Q: The target is a bacterial NIPSNAP domain-containing protein: MTEPVRISGADVAPEQQAVRYELAILSFQLLDGPKAAEGVLPWVEGHGELLGCWQTENGPLGRLVVLRGFENQQALDEERMRARRSRKPFGGDYLTDLSLRSFAPFPFVPPVRPGKYGSVYEIRDYHLRPGGLTATIGGWREALPARHVLDPLTVVMYALDGPDRIIQIWPFASLDERLAIRRDLYAKGMWPPPGAPEEILDADSIIALPTEFSPLA

The starting design is a minibinder of 90 residues: MSLPRQLRKSLKKYKKASAKAYAEFMAFLKEKEKEYKEAGDKENLELVREIKMDMATAFLALMLAIMYLLNDLKQAIEAEKAAGGGDDED

Co-folded model of the target and the binder:
């Protein structure tokens, strides 16, 4: 017999913070990596806060992932219009594709601060069932604090447009350390977040290395 | 040992102790959640879940604050090394 149960925190409403993120994925032919790297700083200077820039090492190659922070939705919207009006976003002429996606952080994750947290990053991208976001955020609220002790997170954030999607960014000292930490987390029953895996339709993971100018390194 | 080095050492000890206490309390709450769920005790189940989530949120904020402070202290220690040839860290 089940009666309605008012479970505080079982599902978590997504919006509780003003900060917004743009995740840009620059795609280019492999020989154009230096051109892509040179295109980032002039484009982002004075526009939002550059938080990270990573070149893919494993996963789809020929890509830079650029993370910027904005004070609020209006600032992000204004930046998106700047990009839409430009003939050469990020210096443009080397790009084979440009993906600009808008995100908000999970409500309990504070704004990202630059720093040196690892030399190897994993960026995970999960496509969720329609309506799966609140349960996902709830499971993460429960599980993340304990994991963060052993395996600190840079950010987890949800897409503001398109299908429901989350992006997680994790720093590591090395891939060997990543393997060891993740094995330990699962052995201890600390991961995955309860209820979150059931919402995942597909998942991608890339390994990426911070560029020399990346604030998150 | 400089103040930034002393602070870093002390904060790491605080982090470790705090994580242990949090894990013990969360283990207690997890057992109570299972108990009340199996018993059909909806009021206590709701209370346990609410406390569990509130504590998880607060602990994450604490761990992030500690992470940022440790990073700032690491940078301060690196600055001491560059300015004065800080040779006393081992």

How does it sit on the target?

A: The predictions give it no settled position. Every structure and binding verdict here comes from computation, not from experiment. Each mutant is made from and compared with the reference, the best design so far, which at first is the starting design.

Q: Would the M53V mutant, edited in the binder's second helix, outcompete the reference for the target?

A: Plausibly not; they are predicted to be evenly matched. Neither the flexible methionine nor the shorter, branched valine gives the binder a reliable placement.

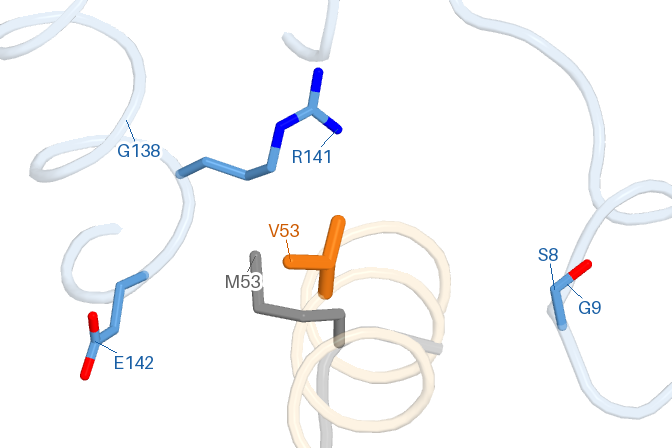
The M53V edit, with the old side chain in gray, the new one in orange, and target residues including R141 and E142 in blue. Here and below, any dashes link polar atoms that lie close in one sampled model; the description keeps to bonds found in a majority of the models.

Q: Is binding gained or reduced with K52R, in the same helix?

A: Neither; predicted binding is about unchanged. Arginine keeps lysine's positive charge, and the binder's position remains uncertain.

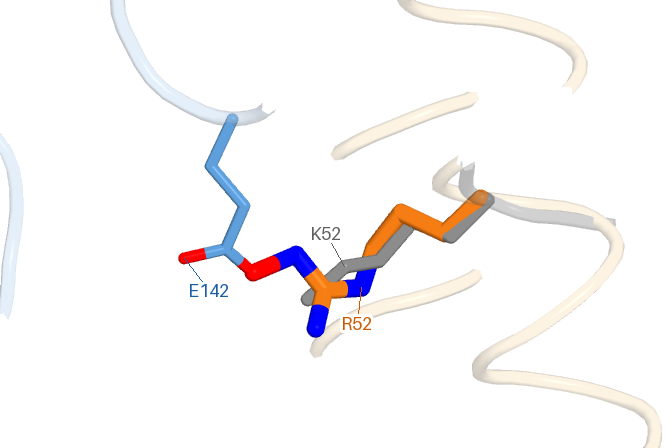
K52R and target E142, with the old binder laid onto the new pose.

Q: How does K15E, in the first helix, fare against the reference?

A: It is expected to fare about equally. The charge is reversed, but the glutamate finds no lasting partner on the target. The starting design remains the reference.

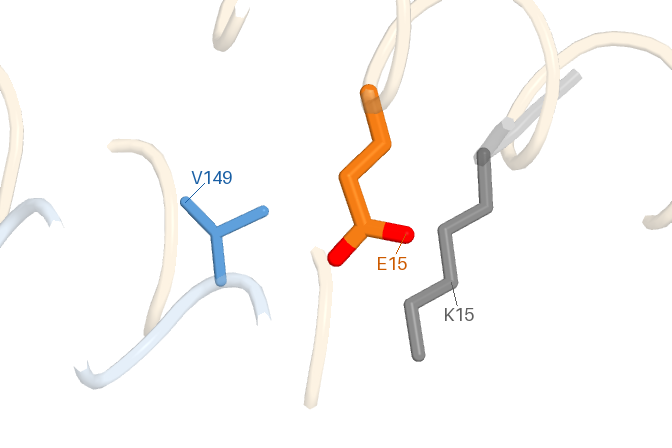
K15E shown with target V149.

Q: Following T57D, in the second helix, how does the binder compare?

A: It is predicted to bind far better, and this mutant becomes the reference. Where the threonine design has no definite placement, binder D57 forms a salt bridge with target R141. Aspartate adds a negative charge with little change in size, and pairing it with arginine plausibly helps fix the binder in one orientation.

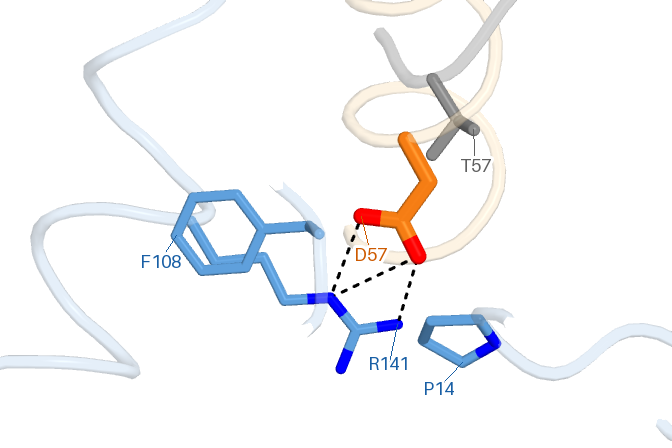
T57D with target P14, F108 and R141.

Q: Which tag suits D54R, a turn earlier in that helix: better, worse or tie?

A: A predicted tie, so D54 stays. The aspartate only grazes target G9, and the arginine only grazes target I7, which suggests that charge matters little here. Binder M63 also loses its contact with target H148, at no evident cost.

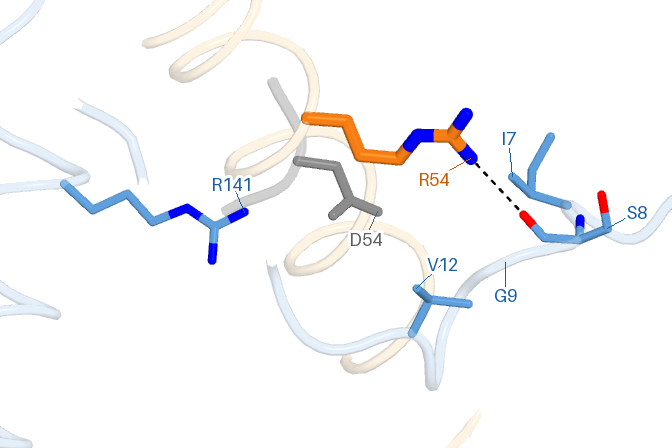
D54R with target residues including I7, G9 and R141.

Q: What is the verdict on M63L, further along the second helix: tighter, looser or the same?

A: Tighter, as modelled, and the reference now carries T57D and M63L. Methionine rests against target H148 and V149; leucine keeps both and adds P145 on the same target helix. Its branched, nonpolar side chain seems to fit that surface more fully.

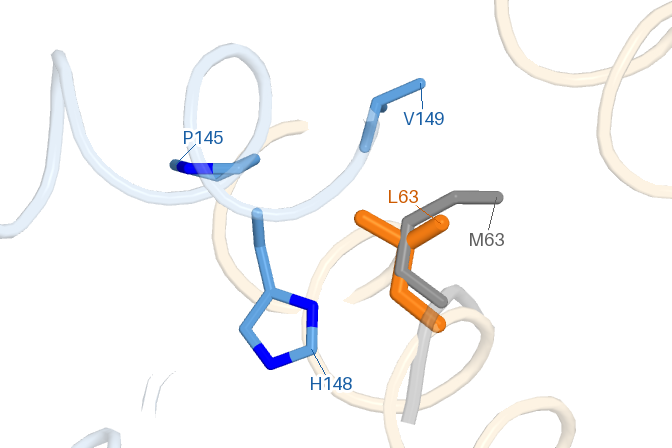
M63L with target P145, H148 and V149.

Q: Would M67N, another turn along, outcompete this reference?

A: No, it is predicted to lose by a wide margin. Methionine lies against target Y117, H148 and P152, whereas the short, polar asparagine merely brushes H148. Binder Y68 also leaves target Y117, and binder N71 loses its hydrogen bond to the backbone of target K116. A long nonpolar side chain here probably steadies the neighbouring contacts too.

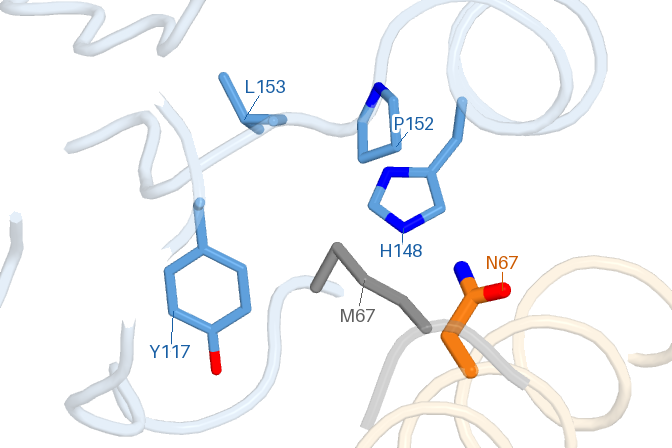
M67N with target Y117, H148, P152 and L153.

Q: Is binding gained or reduced with F59D, also in the second helix?

A: Greatly reduced, the predictions say. Phenylalanine covers target P145 and V149, and with aspartate the binder no longer has a dependable position. The likely reason is that those nonpolar side chains cannot compensate a charge for the water it must shed.

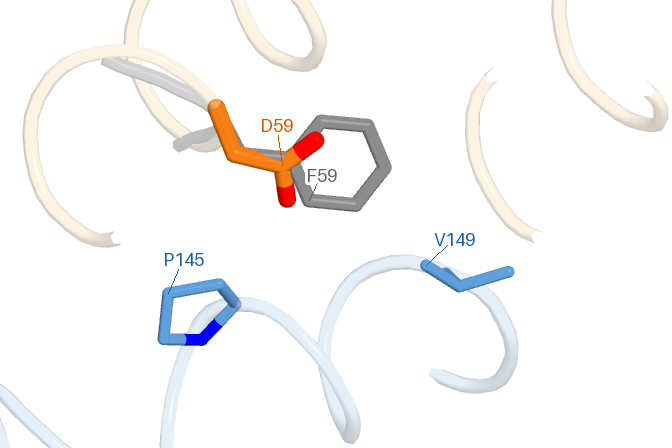
F59D with target P145 and V149, the mutant laid onto the earlier design's pose.

Q: How does A83E, late in the second helix, fare?

A: About equally, by prediction, so the edit is not kept. Neither alanine nor glutamate makes persistent contact with the target.

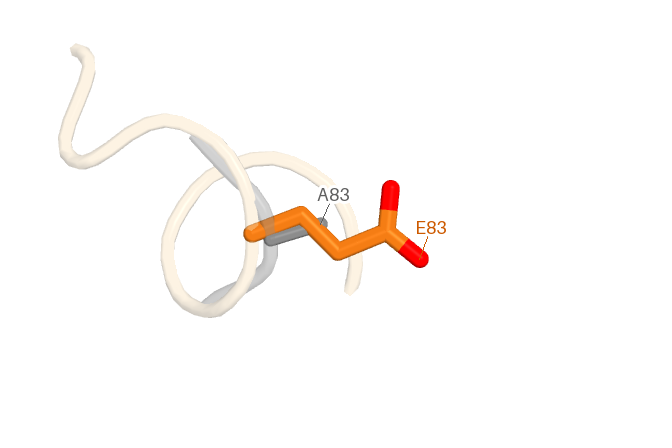
A83E, with no target residue near enough to be drawn.

Q: Following L60V, back in the middle of that helix, how does binding compare?

A: It is computed to be far worse. Leucine nestles among target F108, L144, P145 and H148, while valine reaches only L144 and P145. Binder M53 loses target E142 and binder M67 loses target H148, and a new hydrogen bond from binder Y68 to the backbone of target P111 does not make up the difference. Valine is nonpolar but apparently too short for this site.

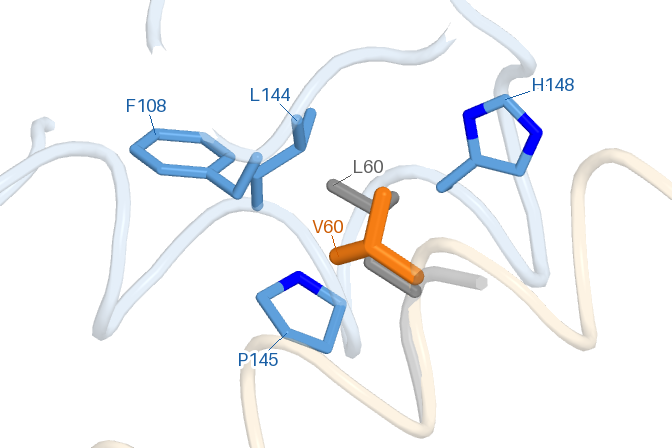
L60V with target F108, L144, P145 and H148.

Q: And L60M at the same position: better, worse or tie?

A: Worse in the predictions, so L60 stays. Methionine keeps leucine's contacts with target P145 and H148 but misses F108 and L144. Binder L64 also comes away from target H148, and binder M67 and Y68 from target Y117. Taken with valine, this suggests the site needs leucine's particular combination of reach and branching.

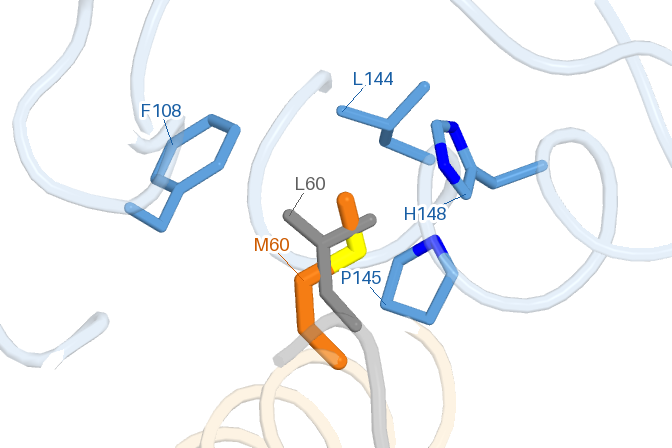
L60M with target F108, L144, P145 and H148.

Q: Is binding tighter, looser or the same with Y68E, in the second helix?

A: Much looser, as modelled. Tyrosine lies against target R113 and Y117, while the glutamate mutant cannot be placed with confidence. Glutamate could in principle pair with arginine, but a charge seems to be no substitute for the ring's broad surface.

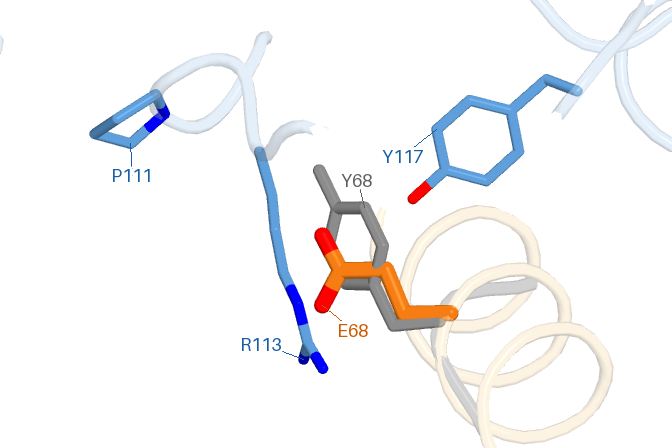
Y68E with target P111, R113 and Y117, the mutant laid onto the earlier design's pose.

Q: Would the M53L mutant outcompete the reference?

A: Plausibly not; the predictions put them level, and M53 stays. Methionine touches target R141 and E142, and leucine only R141, so the contact with E142 appears dispensable.

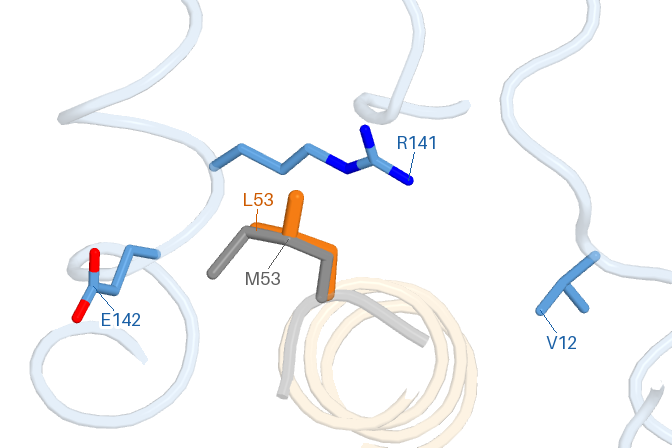
M53L with target V12, R141 and E142.

Q: Is binding gained or reduced with D72L, in the second helix?

A: Predicted binding is reduced. Aspartate forms a salt bridge with target R113, whereas leucine has no stable hold on the target. Binder Y68 also loses target Y117, and binder E33 ends up near the similarly negative target E142. The missing charge pair is the simplest explanation, though these other shifts may contribute.

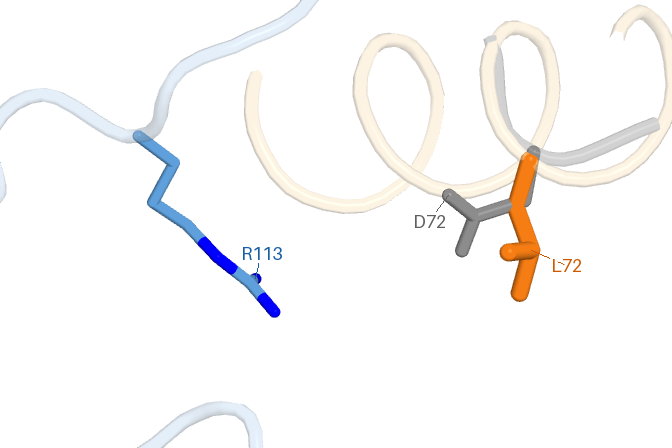
D72L shown with target R113.

Q: How does L64F, in the same helix, fare against the reference?

A: It is predicted to fare far better, and L64F joins T57D and M63L in the reference. Leucine contacts target P110 and H148; the larger phenylalanine keeps both and extends to target L153, plausibly filling spare nonpolar space. Binder Y68 and K74 gain hydrogen bonds to the target backbone, at P111 and K116 respectively. Meanwhile binder F59 gives up target P145 and binder Y68 gives up target Y117, so some of the benefit may come from the helix settling differently.

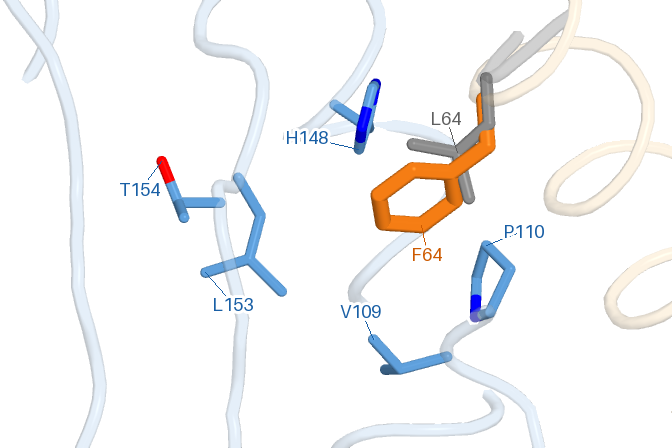
L64F with target residues including P110, H148 and L153.

Q: Following E43M, early in the second helix, how does the binder compare?

A: It is expected to bind comparably, so E43 stays. Neither side chain engages the target consistently. Binder D57 loses its close packing against target R141, with no clear effect on the outcome.

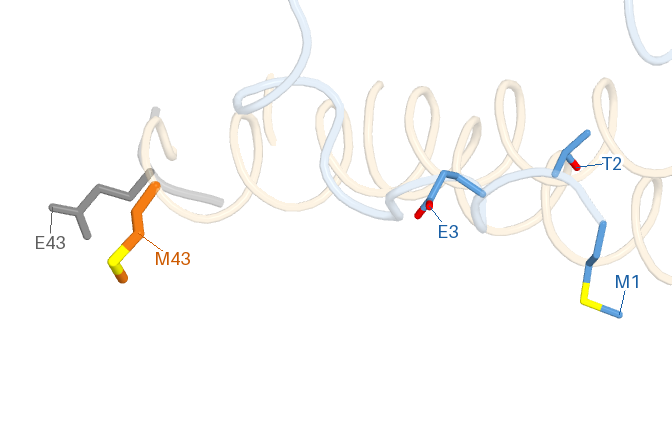
E43M with target M1, T2 and E3.

Q: Which tag suits Y68F: better, worse or tie?

A: A computed tie, so Y68 stays. Removing the hydroxyl removes the hydrogen bond to the backbone of target P111, but the ring remains against target R113 and also meets target P110. Set beside Y68E, this suggests the ring matters more than the hydrogen bond.

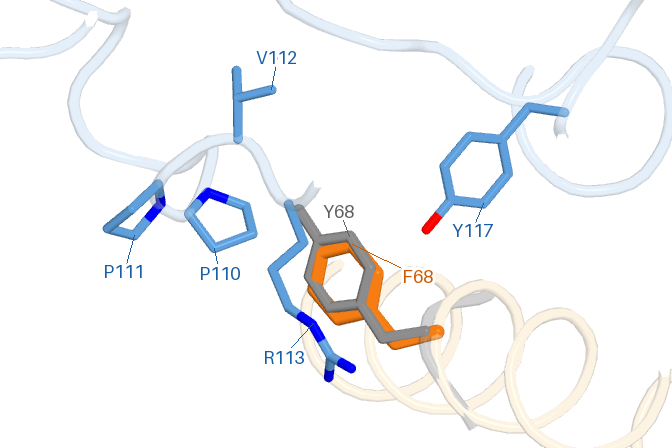
Y68F with target residues including P110, P111 and R113.

Q: What is the verdict on A61M, midway along the second helix: tighter, looser or the same?

A: About the same, as predicted, and the edit is not kept. Alanine just skims target P14, and methionine, despite its length, finds no regular contact.

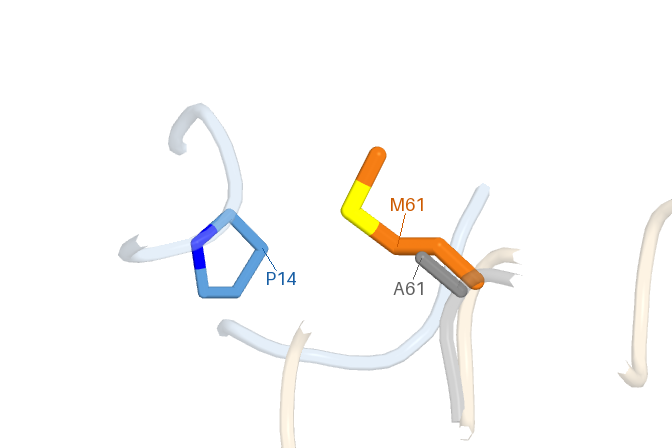
A61M shown with target P14.

Q: Which design is best overall?

A: The one carrying T57D, M63L and L64F. It has a confidently modelled interface and is predicted to bind far better than the start.

Its sequence is: MSLPRQLRKSLKKYKKASAKAYAEFMAFLKEKEKEYKEAGDKENLELVREIKMDMADAFLALLFAIMYLLNDLKQAIEAEKAAGGGDDED

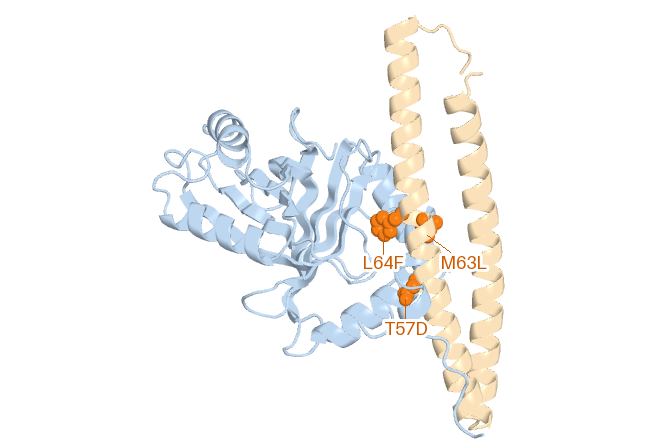
The whole final complex, with the target in pale blue, the binder in pale orange, and side chains that differ from the start as orange spheres.

Q: What does this target want from a binder?

A: The predictions favor a helix with a nonpolar face laid against target P145, H148 and V149 and the loops nearby. On the binder, that means phenylalanine at 59, leucine at 60 and 63, phenylalanine at 64 to reach target L153, a long nonpolar side chain such as methionine at 67, and an aromatic ring at 68. They also favor an acidic residue at each end of this face, with binder D57 pairing with target R141 and binder D72 with target R113.

They disfavor a negative charge at binder position 59 or 68, a short polar residue at 67, and a nonpolar replacement for the acid at 72. At 60, even valine and methionine are expected to weaken binding, so shape appears to matter alongside polarity.

Binder positions 43, 53, 54, 61 and 83 tolerate the edits tried, with no predicted gain. The ties at 15 and 52 say less, because they arise before the binder has a settled position. In the final model, binder K15 hydrogen bonds to the backbone of target V149 and binder K52 forms a salt bridge with target E142, so neither can be assumed free to change.